# Redesigning a nanobody against a bacterial response regulator, one trial at a time

The target is a two-component system response regulator from Spirochaetota; the sequence shown may be only one domain of it.

Target sequence: MIRGLIVDDAAIMRLRLREILEPRYEIVAEAGDGNEAIEMYDRYKPDFITLDISMPNTNGMEALEILMQRTPPPRIIIVSAVGQQRLVIKALQGGAKDFVIKPFESPRVLKAVERVMSNGTNPG

Starting nanobody, numbered sequentially like the target: QVQLQESGGGLVQPGGSLRLSCAASGTLVKDNANGWYRQAPGKERELVASISTGGITIYAESVEGRFTISRDNVKNTLYLQMNSLKPEDTAMYYCRDFYYDSWGQGTQVTVSS

Nothing here was measured: structures come from a prediction model, and each sequence change is judged by how confident that model is in the resulting interface.

## 1. A33F

Ala33 sits in CDR1 of the nanobody, where its small side chain lies against the target's Asp98. The swap puts a phenylalanine there. It is predicted to impair binding severely, so the starting design stays the reference. The model no longer settles on a clear way for the two proteins to dock, which leaves no new contacts to read. The likely problem is size: a large aromatic ring replaces a single methyl group.

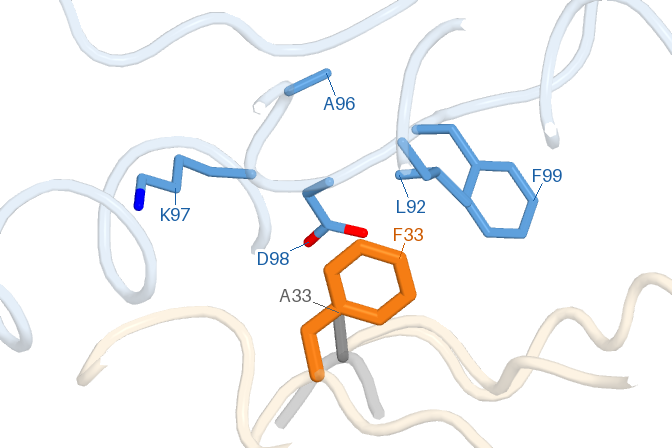
Close-up of A33F, with the old side chain in gray, the new one in orange and target residues including Asp98, Phe99 and Leu92 in blue. In every panel, a dashed line is a polar contact in that particular model; the description keeps to bonds found in a majority of the models.

## 2. F98H

Phe98, in CDR3, rests on the target's Leu92, while its backbone hydrogen-bonds to Lys97. Histidine takes its place. This swap is predicted to improve binding, and the design carrying His98 becomes the reference. Yet His98 keeps both the Leu92 contact and the backbone hydrogen bond, so the listed contacts don't explain the gain.

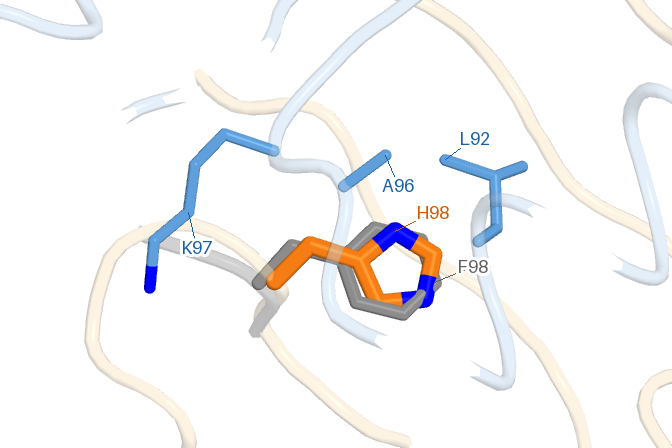
Close-up of F98H beside the target's Leu92, Ala96 and Lys97.

## 3. D31E

In the reference, Asp31 of CDR1 forms a salt bridge with the target's Lys111, and it meets Arg115 through both a backbone hydrogen bond and side-chain contact. The swap to glutamate lengthens the side chain and keeps the charge. Binding is predicted to stay about the same, and the reference is retained. Glu31 still touches Arg115 but loses the salt bridge and the backbone hydrogen bond, which suggests that neither counts for much here.

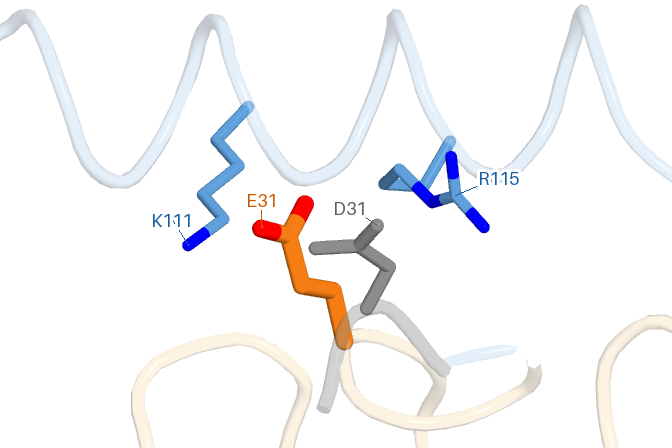
Close-up of D31E beside the target's Lys111 and Arg115.

## 4. D31Y

The same Asp31 is now replaced by tyrosine, which removes the negative charge and adds an aromatic ring. Again the prediction hardly moves, and Asp31 stays in the reference. Tyr31 keeps the backbone hydrogen bond to Arg115 and reaches the target's Asn122 and Pro123, while the salt bridge with Lys111 is gone. Elsewhere, the nanobody's Glu61 pairs with the target's Arg86. The new contacts may simply offset the lost one.

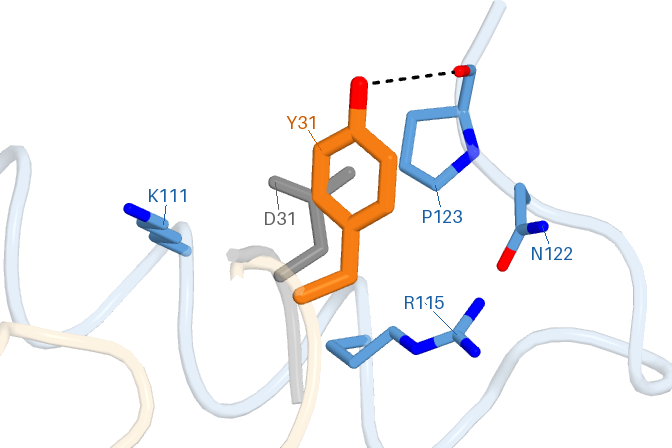
Close-up of D31Y beside the target's Lys111, Arg115, Asn122 and Pro123.

## 5. S52F/Y99D

Two positions change together. Ser52, in CDR2, lies against the target's Phe99. Tyr99, in CDR3, touches Lys97, Asp98, Arg115 and Val116, and also hydrogen-bonds to Asp98 and, through its backbone, to Thr121. With phenylalanine at 52 and aspartate at 99, binding is predicted to be impaired severely, so the reference holds. The model finds no docking it trusts. The bulk added at 52 and the ring lost at 99 are both plausible causes, but this trial cannot separate them.

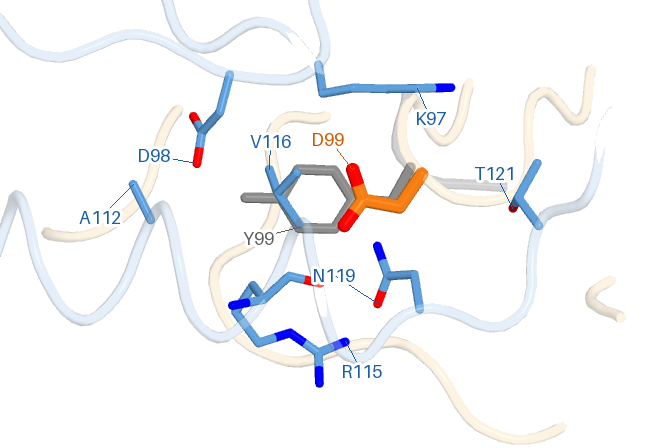
Close-up of Y99D, the variant laid onto the earlier design's pose, near the target's Lys97, Asp98, Arg115 and Val116.

## 6. I56D

Ile56, in CDR2, makes a greasy contact with the target's Phe99. The swap installs an aspartate. It is predicted to improve binding, and Asp56 joins His98 in the reference. The new side chain forms a salt bridge with the target's Arg108 and touches Ile101, while the nanobody's Ser50 now meets Phe99. These gains come despite the loss of Asp31's salt bridge with Lys111. A polar side chain able to engage Arg108 probably suits this spot better than isoleucine.

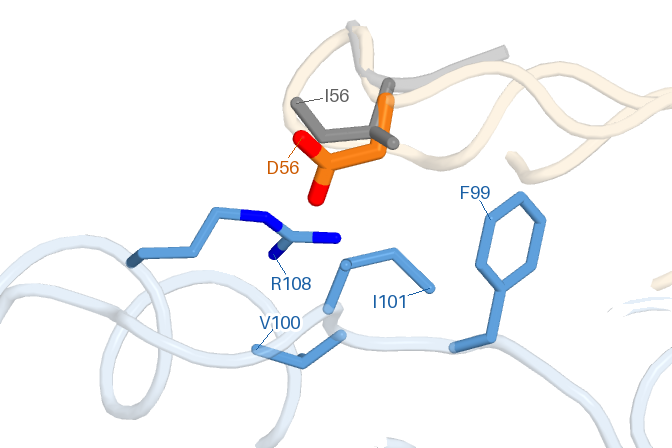
Close-up of I56D beside the target's Phe99, Ile101 and Arg108.

## 7. D56Q

Asp56 holds its salt bridge with the target's Arg108 and its contact with Ile101. Glutamine is similarly polar but uncharged. The model sees little difference in binding, so Asp56 remains. Gln56 hydrogen-bonds to Arg108 and to the backbone of Ile101, though Ser50 loses its contact with Phe99. Hydrogen bonding seems able to stand in for the charge pairing.

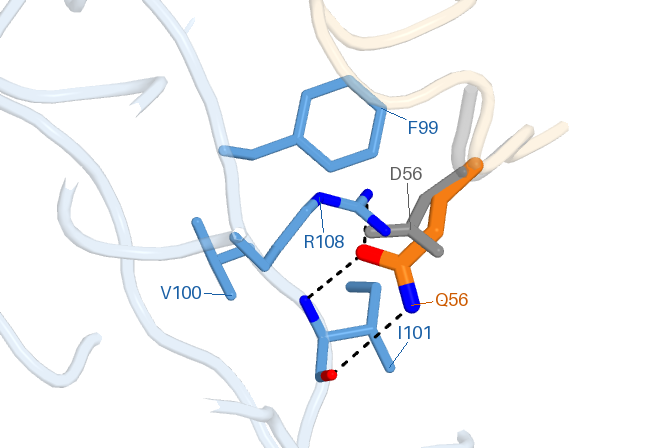
Close-up of D56Q beside the target's Phe99, Ile101 and Arg108.

## 8. D31E/Y99L

Asp31 now touches Arg115 and hydrogen-bonds to it through its backbone. Tyr99 lies against the target's Arg115 and Val116, with hydrogen bonds to Lys97 from its backbone and to the backbone of Ser118 from its side chain. The swaps are glutamate at 31 and leucine at 99. Together they are predicted to improve binding, and both enter the reference. Glu31 adds a salt bridge with Arg115; Leu99 keeps the backbone bond to Lys97 and touches Lys97, Val116 and Asn119. D31E alone made little difference in an earlier reference, so the smaller, ringless side chain at 99 may matter more, but Y99L is not tested by itself.

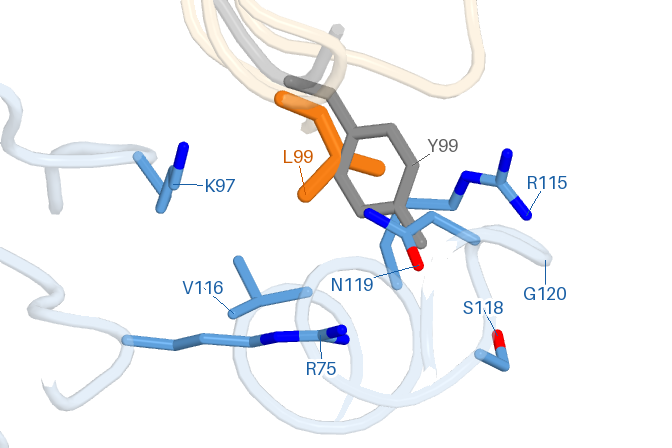
Close-up of Y99L beside the target's Lys97, Arg115, Val116 and Asn119.

## 9. S50R

Ser50, in CDR2, is a small residue resting on the target's Phe99. Arginine replaces it. Binding is predicted to suffer badly, and Ser50 stays. Arg50 actually gains contacts, touching Leu92 as well as Phe99 and hydrogen-bonding to the backbone of Lys97. In exchange, the nanobody's Ala33 loses Asp98 and its Arg96 loses a hydrogen bond to Leu92's backbone. The long side chain probably disturbs its neighbors.

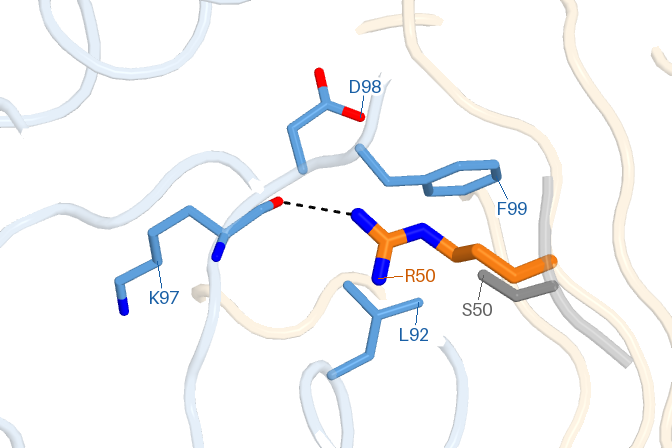
Close-up of S50R beside the target's Leu92, Lys97, Asp98 and Phe99.

## 10. H98F/L99F

His98 rests on the target's Leu92, and Leu99 on Lys97, Val116 and Asn119. Both become phenylalanine, which at 98 restores the starting residue. The pair is predicted to impair binding, leaving the reference as it was. Phe98 touches Leu92 and Lys97, but Phe99 keeps only Val116. Two neighboring aromatic rings may be more bulk than this stretch accepts, though the trial doesn't show which swap does the harm.

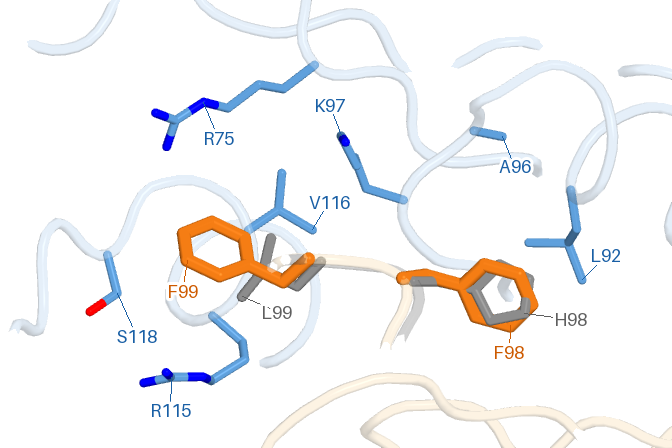
Close-up of L99F and H98F beside the target's Leu92, Lys97, Arg115 and Val116.

## 11. T53R

Thr53, in CDR2, hydrogen-bonds to the target's Asp98 through both side chain and backbone, and it touches Arg115. The swap brings in arginine. It is predicted to impair binding, so Thr53 is kept. Arg53 gains a salt bridge with Glu114 and a hydrogen bond to the backbone of Lys111, but it gives up the side-chain bond to Asp98. It also places a positive charge near Lys111 and Arg115, which probably costs more than the new pairing returns.

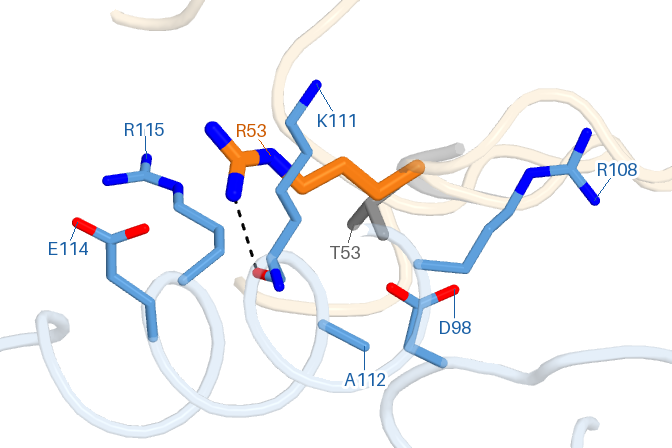
Close-up of T53R beside the target's Asp98, Lys111, Glu114 and Arg115.

## 12. S50M/T53R

The arginine at 53 returns, now with methionine in place of Ser50, the small residue against Phe99. Binding is predicted to be much weaker, and the reference doesn't change. Met50 reaches Leu92 as well as Phe99, while Arg53 makes the same contacts as in the previous trial. Since T53R alone brought a smaller loss, the methionine probably adds harm of its own, most simply through its size.

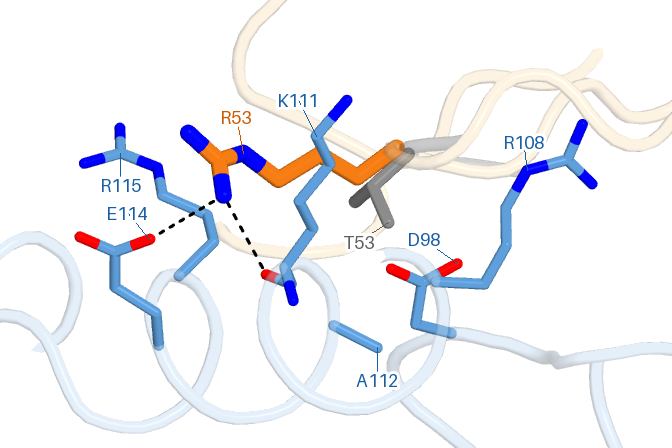
Close-up of T53R from the double swap, beside the target's Asp98, Lys111, Glu114 and Arg115.

## 13. L99N

Leu99 lies against the target's Lys97, Val116 and Asn119, with a backbone hydrogen bond to Lys97. Asparagine is close in size but polar. The prediction is essentially unchanged, and leucine stays in the reference. Asn99 keeps Val116 and hydrogen-bonds to the backbone of Arg115, which may make up for the contacts it loses.

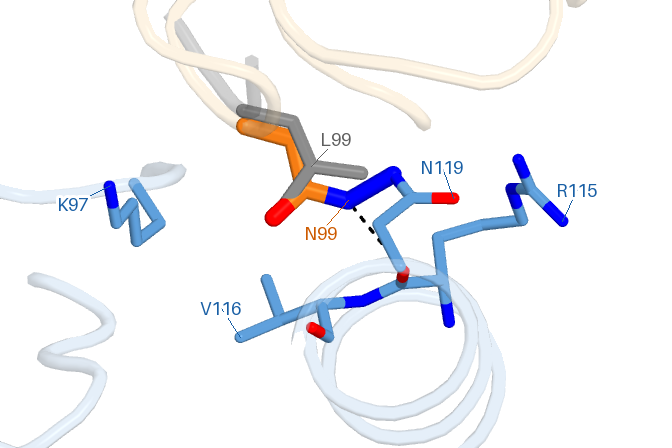
Close-up of L99N beside the target's Lys97, Arg115, Val116 and Asn119.

## 14. R96G

Arg96, at the start of CDR3, hydrogen-bonds to the backbone of the target's Leu92. Glycine removes the side chain entirely. Binding is predicted to be about as strong as before, and Arg96 is retained. Gly96 has no lasting contact with the target, and Ala33 loses Asp98, but Asp56 gains Phe99 and a hydrogen bond to the backbone of Ile101. The arginine's bond appears dispensable.

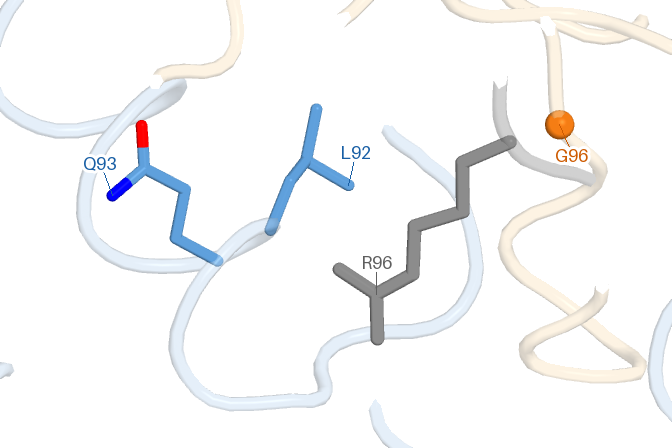
Close-up of R96G beside the target's Leu92 and Gln93.

## 15. S52L

Ser52 now touches the target's Phe99 and hydrogen-bonds to Arg108. Leucine is larger and cannot form that bond. The swap is predicted to impair binding severely, and serine remains. Leu52 still meets Phe99, but the link to Arg108 disappears and Ser50 loses its own contact with Phe99. Both size and lost polarity could contribute.

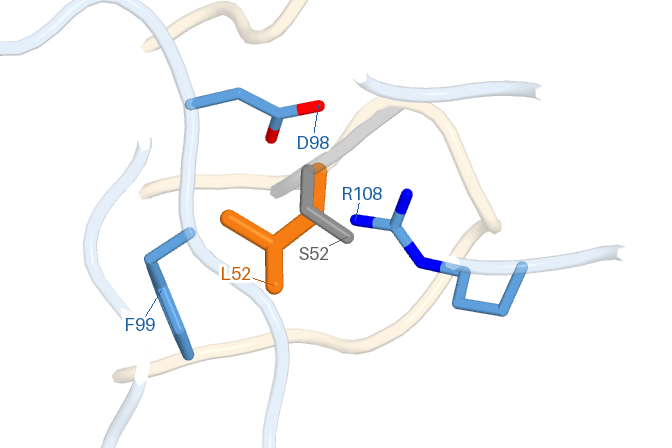
Close-up of S52L beside the target's Asp98, Phe99 and Arg108.

## 16. E31L

Glu31 has a salt bridge, a backbone hydrogen bond and side-chain contact, all with the target's Arg115. Leucine cannot keep the charge pairing. Even so, the model predicts no real change in binding, and Glu31 stays. Leu31 has only marginal contact with Arg115, while Asp56 picks up Phe99 and the backbone of Ile101. The salt bridge at 31 seems to add little.

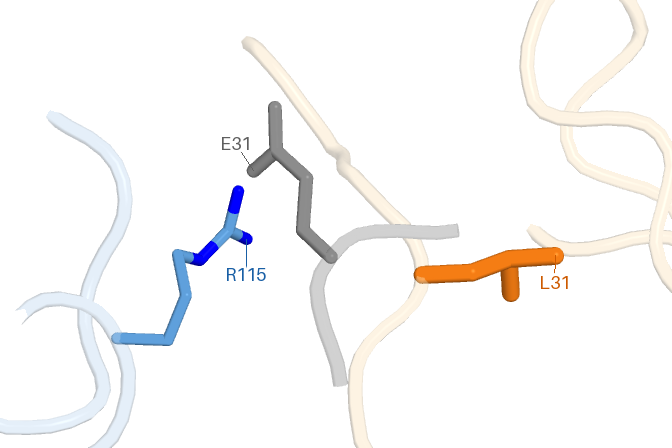
Close-up of E31L beside the target's Arg115.

## 17. S52D

Ser52, with its Phe99 contact and its hydrogen bond to Arg108, is swapped for aspartate, a modest increase in size that adds a negative charge. This is predicted to impair binding, so the reference stands. Asp52 keeps Phe99 and forms a salt bridge with Arg108, but it also sits near the target's Asp98. Repulsion between the like charges probably outweighs the new pairing.

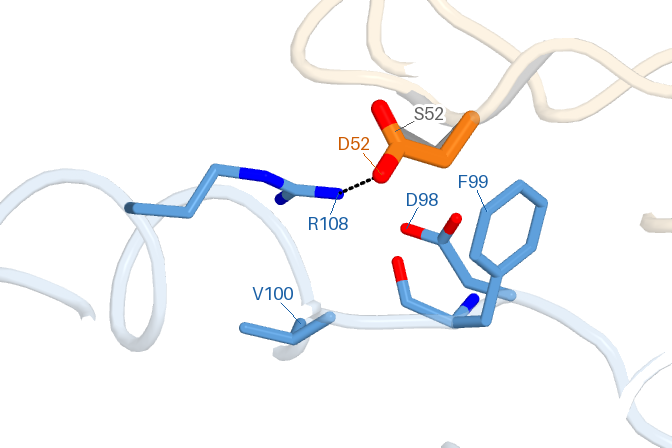
Close-up of S52D beside the target's Asp98, Phe99 and Arg108.

## 18. D56M/L99W

Asp56 pairs with the target's Arg108, and Leu99 covers Lys97, Val116 and Asn119. They become methionine and tryptophan. The double swap is predicted to impair binding severely, and neither is adopted. Met56 keeps Ile101 but loses the salt bridge; Trp99 shifts toward Arg75 and Gly120 while holding Val116 and Asn119. The lost charge pairing and the bulky ring are both suspects, and the trial cannot divide the blame.

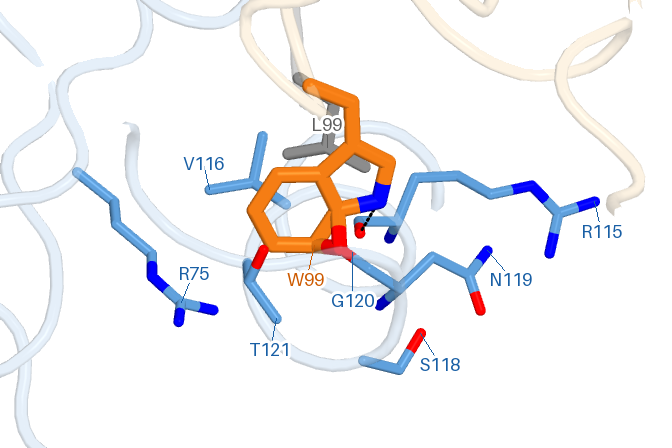
Close-up of L99W beside the target's Arg75, Val116, Asn119 and Gly120.

## 19. G54V/L99E

Gly54, in CDR2, has only slight contact with the target's Arg108, while Leu99 makes its usual contacts with Lys97, Val116 and Asn119. Valine and glutamate replace them. Binding is predicted to be impaired, and the reference is kept. Val54 touches Arg108, Lys111 and Ala112; Glu99 forms a salt bridge with Arg75 but gives up Lys97 and Val116. Losing that nonpolar contact may hurt, though the effect of each swap remains unknown.

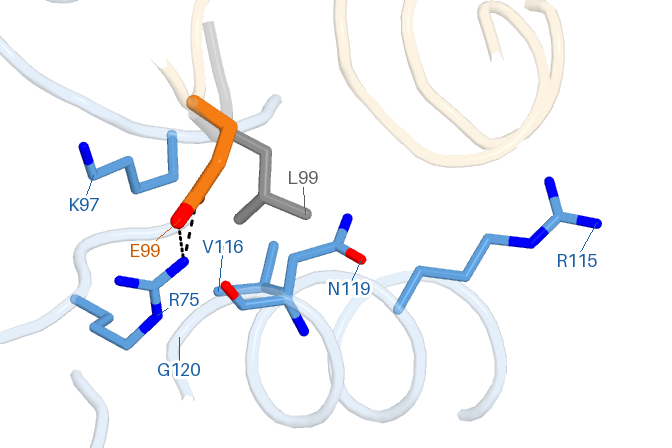
Close-up of L99E beside the target's Arg75, Lys97, Val116 and Asn119.

## The best design

The overall best is the reference set in trial 8, which carries D31E, I56D, F98H and Y99L. It is predicted to bind much better than the starting nanobody, and the model is confident in its interface.

Final sequence: QVQLQESGGGLVQPGGSLRLSCAASGTLVKENANGWYRQAPGKERELVASISTGGDTIYAESVEGRFTISRDNVKNTLYLQMNSLKPEDTAMYYCRDHLYDSWGQGTQVTVSS

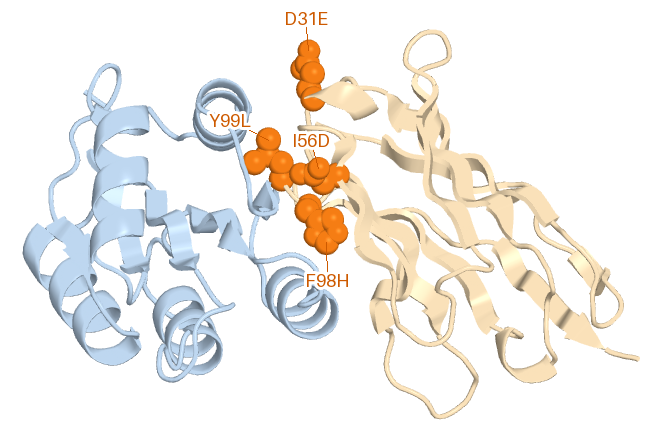
The whole final complex, target in pale blue and nanobody in pale orange, with the side chains that differ from the start as orange spheres.

## What this target wants from a binder

The predictions favor small residues where CDR1 and CDR2 meet the target's Asp98 and Phe99. Alanine at 33 and serine at 50 and 52 fit there; every larger replacement tried scored worse, although some were tested only in pairs. At 52 a negative charge is also best avoided, with Asp98 so near. Threonine at 53 suits Asp98, whereas arginine brings unwelcome positive charge toward Lys111 and Arg115.

Position 56 favors a polar side chain that can engage Arg108. Aspartate and glutamine look equivalent, and both look better than isoleucine; methionine was tried only alongside another swap.

In CDR3, histidine at 98 is favored over phenylalanine against Leu92, for reasons the contacts don't reveal. At 99, leucine or asparagine serves well beside Val116. Larger rings and acidic side chains did poorly there, but always with a second swap, so that warning is tentative.

Some positions tolerate change. Residue 31 accepts aspartate, glutamate, tyrosine or leucine with little predicted effect, and Arg96 can lose its side chain. An added contact or salt bridge is therefore no guarantee of a better design: the predictions favor keeping the tight spots small and matching charge at Arg108 without crowding Asp98.